Researcher: The target is a LysR family transcriptional regulator from Alphaproteobacteria, possibly just one domain: MRCILNTNKKKLIKIRIQIKNEFYIGPGKILLLEKIGEKGSISKAAESIGLSYKKAWKLIDELNRYSSKKLVYAKSGGKGVRGSQLTNEGKTFINIFRNIESKLTKLTIKEKKDLESLFSDI

The starting binder is a nanobody: QVQLVESGGGLVQVGGSLRLSCVVSGSNFDYAIVGWYRQAPGKRREMVADIYSVGIANYAGSVKGRFTISRDNAKKTSYLQMNNVKPEDTGVYYCRLWYYSSYWGQGTQVTVSS

The predicted pose of the binder on its target:
């Protein structure tokens, strides 16, 4: 099932990659992972992208279930300090996706003038 | 053969600045995550900062706002700009290249004097 997230980013392209039957990777799941890495908290990450905490956990559980190794793990602190952290595998996942996105964006820019010529006055 | 060479370490006064460099030779720099880690005597090696191949950076909480990681893919080099250094920043700083496998430099000593 494709998750629709509030991703206010202006991108030239939006990509979605089928990894396995019923399992897709798109900008929404990647953005959630990036925000977890930035904020150190699933709750704060979900809030920053307009996603409920329960929905964020569902996405992370799905990612961890399909992955051979966990992409996110819970982090415990002393006096009730809690959070979450990306694993090395989670960082690798983001890195690979953003590399693919970057390459496709460059290709699109290269070819876009031909597309724009079909839509006069642009 | 992948090689990582750190430089720029040394003695720096509390509140001062220092810039570390990591020059990578071999393949995979353009696709890899580059990281800076440090190890103080008697402590485990810890992440300081890392930077994705497309330039997105992440920082340990203890250095956020004080340190800046960057990369220059054309020069296959990563930089760690250390500002407002503290005694707790003393340690051996290691460059790491991660692309399916980890490669480590030999480390460069940073000593913060009061």
């Amino acid at each position: 099932m494709r998750c629709i997230l509030n991703t206010n980013k202006k991108k030239l392209i939006k990509i979605r990659i089928q990894i396995k039957n019923e399992f897709y990777i798109g900008p929404g799941k990647i953005l959630l992972l990036e925000k977890i890495g930035e904020k150190g908290s699933i709750s704060k990450a979900a809030e920053s992208i307009g996603l409920s905490y329960k929905k964020a956990w569902k996405l992370i559980d799905e990612l961890n279930r399909y992955s051979s190794k966990k992409l996110v793990y819970a982090k415990s602190g002393g006096k009730g300090v809690r959070g979450s952290q990306l694993t090395n595998e989670g960082k690798t996942f983001i890195n690979i996706f953003r590399n693919i996105e970057s390459k496709l964006t460059k290709l699109t820019i290269k070819e876009k003038k031909d597309l724009e010529s079909l839509f006069s006055d642009i | 053969q992948v090689q990582l060479v750190e430089s720029g370490g040394g003695l720096v006064q509390v509140g001062g600045s220092l810039r570390l460099s990591c020059v990578v030779s071999g393949s995979n720099f353009d696709y890899a995550i580059v990281g800076w880690y440090r190890q103080a005597p008697g402590k485990r090696r810890e992440m300081v900062a890392d930077i994705y191949s497309v330039g997105i950076a992440n920082y340990a909480g203890s250095v956020k706002g004080r340190f800046t990681i960057s990369r220059d893919n054309a020069k296959k080099t990563s930089y760690l700009q250390m500002n407002n250094v503290k005694p707790e920043d003393t340690g051996v700083y290691y460059c790491r290249l991660w692309y399916y496998s980890s490669y480590w430099g030999q480390g460069t000593q940073v000593t913060v004097s009061s």

How does it sit?

Modeller: Every structure and outcome here is computed, not measured. Numbering runs sequentially along each chain, not by an antibody scheme.

The binder lies against a target helix. In CDR1, Y31 hydrogen-bonds through its backbone to target N95 and rests against K103, while I33 contacts K91 and N95. In CDR2, D50 forms a salt bridge with K91, Y52 covers K91, I94 and N95, S53 hydrogen-bonds to N95 and N99, and V54 meets R98. In CDR3, Y100 leans on I96.

Researcher: Is mutating the binder with N58T+Y99G+Y100L good or bad for binding?

Modeller: Neither, by prediction, so the start remains the working design. Position 58 in CDR2 makes no steady contact either way. G99 in CDR3 grazes target T92, and L100 keeps I96 while adding T92, suggesting that this contact needs no aromatic ring. Binder D30 gains a backbone hydrogen bond to target N99.

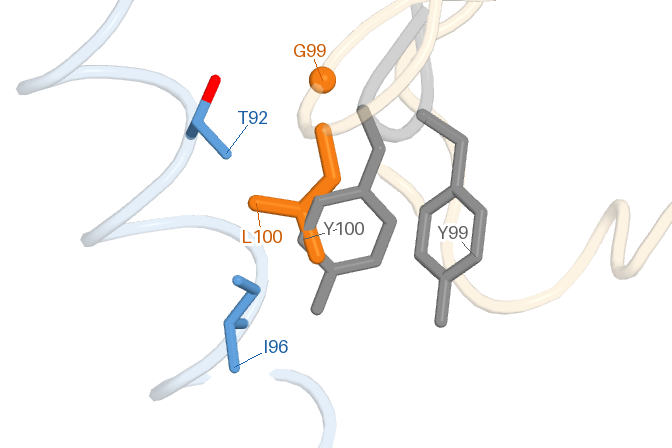
Y100L and Y99G beside target T92 and I96, with old side chains gray, new ones orange and target residues blue. Dashes in these pictures mark polar contacts in a single prediction; only those that persist from model to model count as bonds in the text.

Researcher: True or false: Y31Q+D50A+V54F binds less well than the working design.

Modeller: True, it is predicted to bind far less well, with no reliable pose. Alanine cannot pair with target K91's positive charge, a plausible cause, though the contacts with K103 and R98 may suffer too.

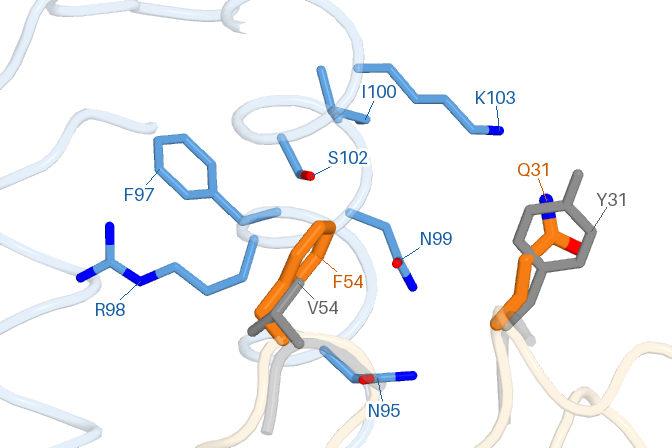
Y31Q and V54F, overlaid on the earlier pose, near target N95, R98 and K103.

Researcher: I need at least the working design's binding. Does D30G+D50G+Y100F clear that bar?

Modeller: No, it falls far short in the prediction, and its placement is uncertain. Phenylalanine keeps the ring that met target I96, so I suspect the lost aspartates, especially the K91 partner D50.

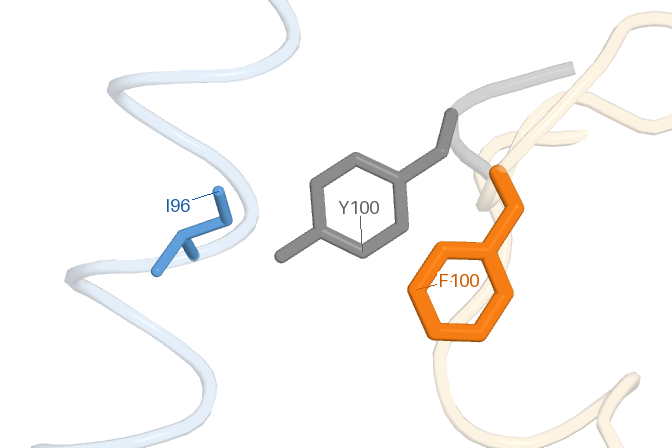
Y100F, overlaid on the earlier pose, beside target I96.

Researcher: Could N28T+S53V+V54T weaken the interaction?

Modeller: Yes, weaker binding is expected, and no convincing pose emerges. N28 in CDR1 had no steady contact, but valine at 53 lacks serine's hydroxyl, which may matter beside the amides of target N95 and N99.

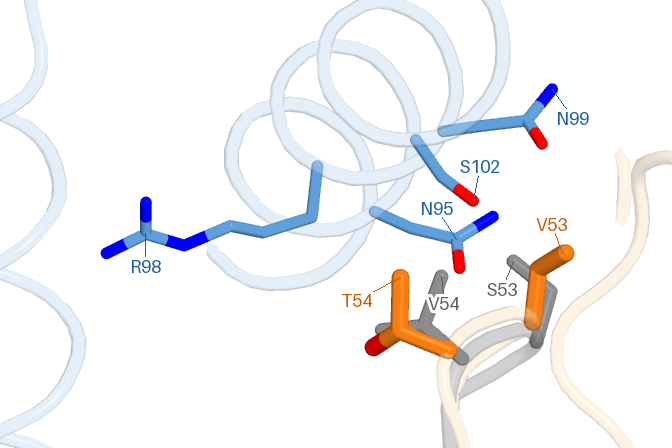
S53V and V54T near target N95, R98 and N99.

Researcher: Briefly, how does D30Q+I56Y change binding?

Modeller: It sharply erodes predicted binding, leaving no dependable pose. D30 in CDR1 only brushed target N99, and I56 in CDR2 only brushed E34, so the contacts don't explain it.

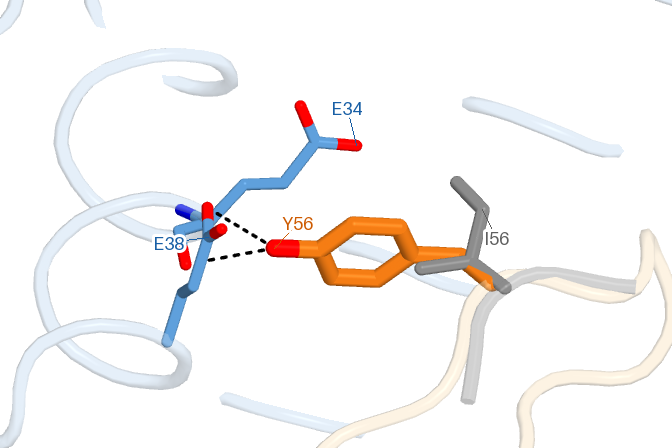
I56Y near target E34 and E38.

Researcher: Is Y31T+Y52I+Y99G good or bad for binding?

Modeller: Good, as modelled, and it becomes the working design. T31 gives up target K103 but makes backbone hydrogen bonds to both N95 and N99. I52 keeps K91 and I94 while losing N95, and G99 skims T92. The pose shifts, bringing binder I56 against E34, G37 and E38 on another helix. Shedding three bulky rings may let the loops settle closer, but no single mutation can be credited.

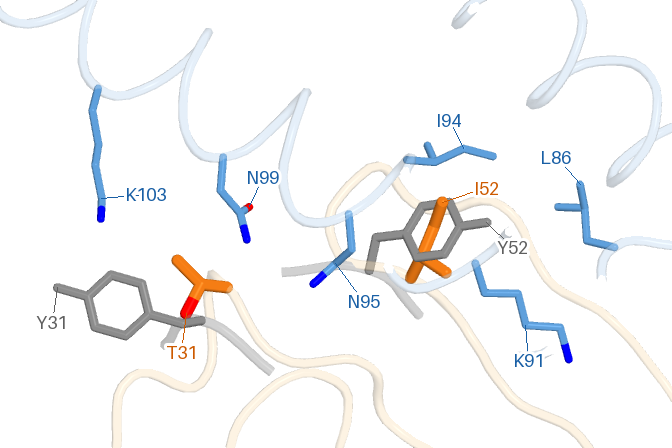
Y52I and Y31T near target K91, I94, N95 and N99.

Researcher: True or false: N28T+W98F binds less well than the working design.

Modeller: False, it is predicted to bind better, and both mutations carry forward. T28 still has no steady contact. In CDR3, the smaller F98 keeps target N88 but loses K91. Binder I52 regains N95, while I56 lets go of G37 and E38. These trades don't clearly explain the gain.

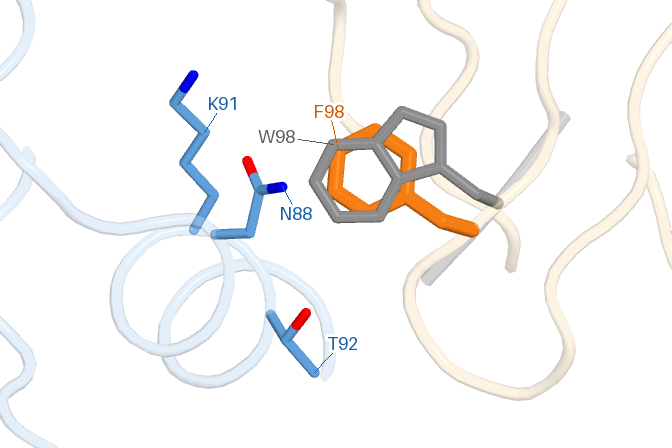
W98F near target N88, K91 and T92.

Researcher: Does I33L+I52T+Y100D at least match the working design?

Modeller: No, it is computed to fall far below, without a trustworthy pose. Aspartate puts a charge where Y100 met hydrophobic target I96 and hydrogen-bonded to N99, which is probably costly. The other two mutations reshape the surface facing N95 and could contribute.

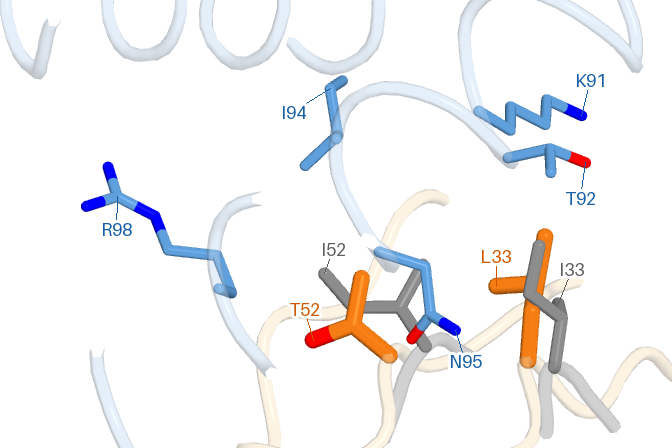
I33L and I52T near target K91, I94 and N95.

Researcher: Could I56Y+G99L weaken the interaction?

Modeller: Yes, predicted binding drops steeply and the pose is unresolved. Binder I56 was resting on target E34, and G99 barely reached T92 and I96. This is another setback involving I56Y, so its ring may fit poorly, though it is never tested alone.

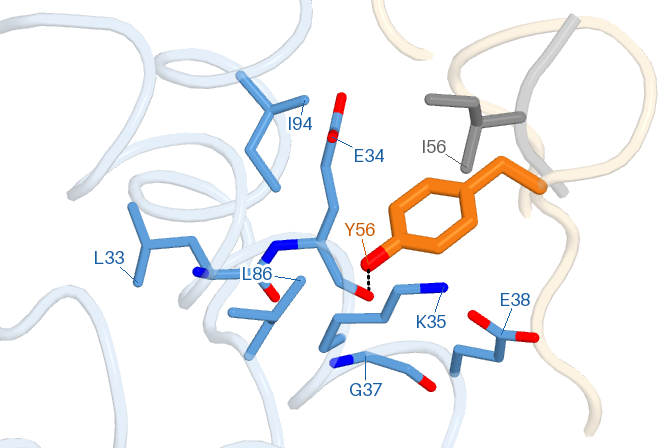
I56Y near target E34, G37 and E38.

Researcher: What does D30E+V54I+F98M do to binding?

Modeller: It greatly reduces modelled binding, with no clear placement. D30 and V54, facing target N99 and R98, each grow by one carbon, and a flexible chain replaces the ring against N88. The contacts don't single out a cause for these modest mutations.

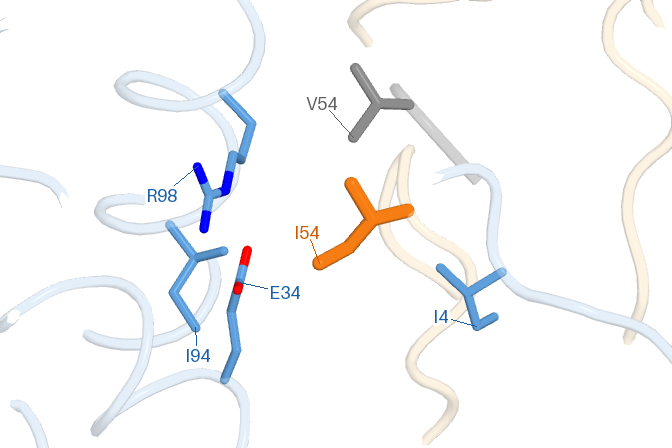
V54I near target E34, I94 and R98.

Researcher: Good or bad for binding: I33T+N58T+Y100L?

Modeller: Good, the prediction says, making this the working design. T33 trades nonpolar contact with target K91 and N95 for a hydrogen bond to N95, and binder A32 takes over the backbone bond to N95 from T31. T58 just grazes K91, and L100 keeps I96 but loses tyrosine's bond to N99. N58T and Y100L appeared in a neutral trial earlier, which points toward the new hydroxyl at 33, although the background differed.

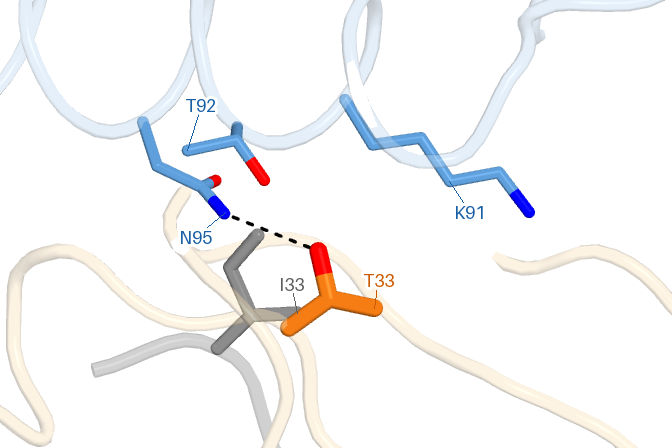
I33T near target K91, T92 and N95.

Researcher: True or false: T33I+D50S+G99V binds less well than the working design.

Modeller: True, much less well by prediction, and no pose is credible. It removes both the hydroxyl bonding to target N95 and the charge pairing with K91. Valine also adds bulk near T92, so the blame cannot be divided.

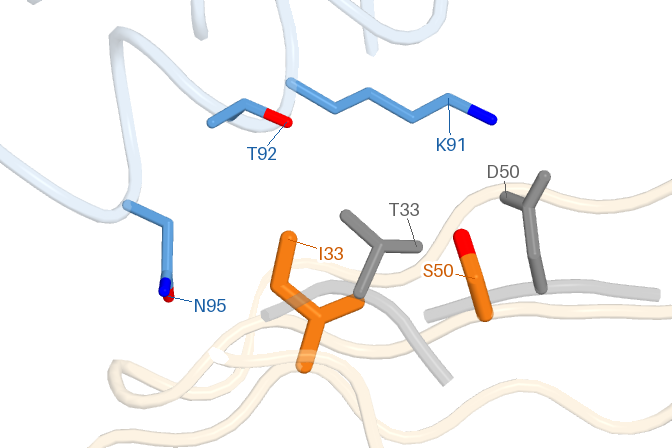
T33I and D50S near target K91, T92 and N95.

Researcher: Does A32Y+V54T come up to the working design's level?

Modeller: Yes, predicted binding is about equal, and the working design is unchanged. Y32 in CDR1 loses the backbone bond to target N95, while T54, shaped like valine, still lies against R98. That tolerance suggests S53V was the bigger problem when V54T appeared before.

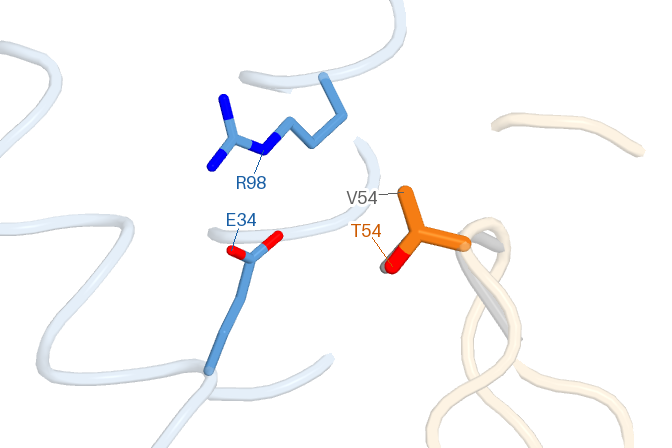
V54T near target E34 and R98.

Researcher: Could T33S+R96I+F98L weaken the interaction?

Modeller: Yes, it is expected to. S33 keeps the hydrogen bond to target N95. In CDR3, however, position 96 loses its light touch on N88, and L98 only skims N88 and T92 where phenylalanine sat against N88 and K91. Looser packing there is a likely cause.

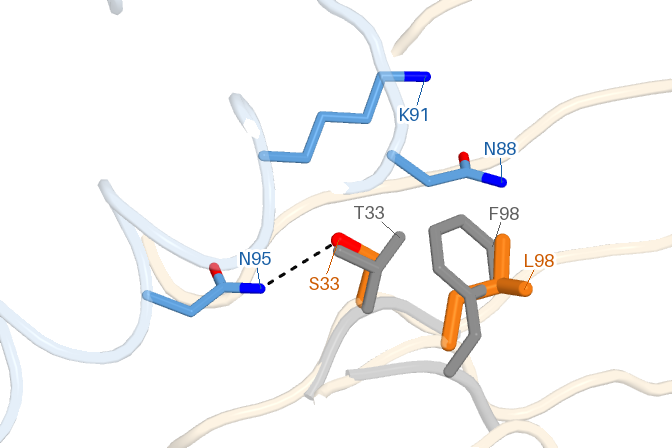
F98L and T33S near target N88, K91 and N95.

Researcher: How does A32R+D50L+R96S change binding?

Modeller: It badly erodes computed binding, leaving the pose in doubt. Leucine cannot form the salt bridge to target K91, which fits the other losses at position 50. A long, charged side chain near N95 and a shorter one near N88 may add to the cost.

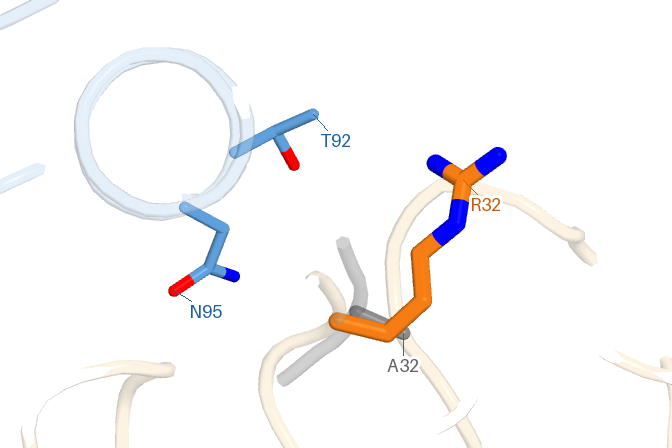
A32R, overlaid on the earlier pose, near target T92 and N95.

Researcher: Is D30Q+D50Y+T58V good or bad for binding?

Modeller: Very bad, as predicted, with no settled pose. Binder D30 and T58 touched the target only lightly, so suspicion again falls on removing the negative charge opposite K91.

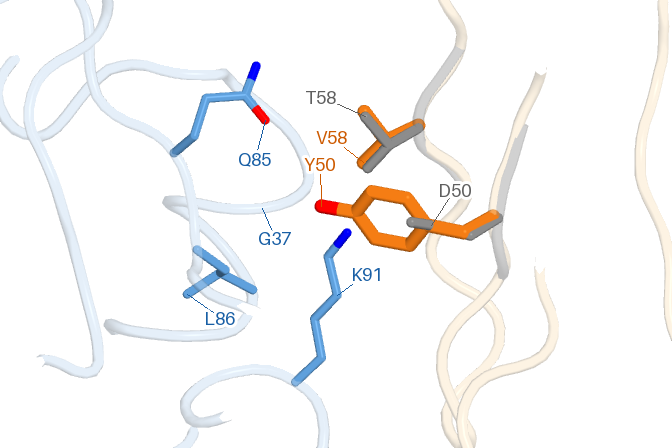
D50Y and T58V, overlaid on the earlier pose, near target G37, L86 and K91.

Researcher: True or false: A32S+T33I+L100V binds less well than the working design.

Modeller: True, modelled binding is weaker. I33 contacts target K91, T92 and N95 but cannot make threonine's hydrogen bond. S32 loses its backbone bond to N95, although T31 gains such bonds to N95 and N99. The shorter V100 hardly reaches I96. Both polar and nonpolar fit probably suffer.

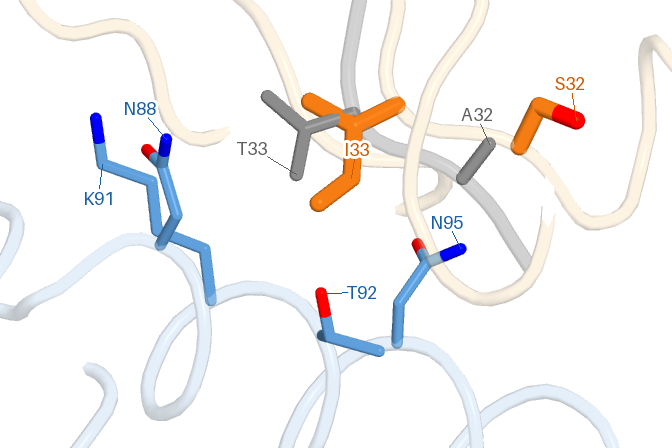
T33I and A32S near target K91, T92 and N95.

Researcher: Which design is best overall?

Modeller: The one carrying N28T+Y31T+I33T+Y52I+N58T+W98F+Y99G+Y100L. It is predicted to bind far better than the start, with moderate confidence in its interface.

Its sequence is: QVQLVESGGGLVQVGGSLRLSCVVSGSTFDTATVGWYRQAPGKRREMVADIISVGIATYAGSVKGRFTISRDNAKKTSYLQMNNVKPEDTGVYYCRLFGLSSYWGQGTQVTVSS

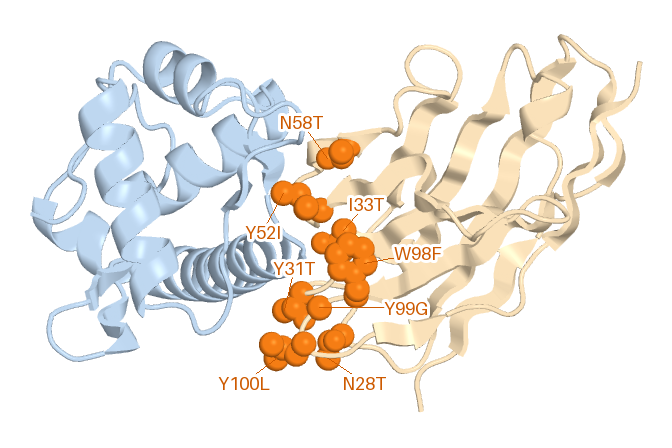
The final complex, target pale blue and binder pale orange, with side chains that differ from the start as orange spheres.

Researcher: What does this target want from a binder?

Modeller: The predictions favor aspartate at binder position 50, opposite target K91, and hydrogen bonds to target N95 from small hydroxyl side chains at 33 and 53, helped by the backbone at 32 and 53. Around these they favor compact packing: T31 against I96 and N99, I52 against K91 and I94, valine or threonine at 54 against R98, and I56 against E34, G37 and E38. In CDR3, they favor phenylalanine at 98 against N88 and K91, and leucine at 100 against I96.

They disfavor replacing D50, tyrosine at 56, aspartate at 100, and leucine or valine in place of G99. Every variant replacing D30 also fares badly, though its contacts don't show why. Since mutations always came in groups, these preferences are inferences.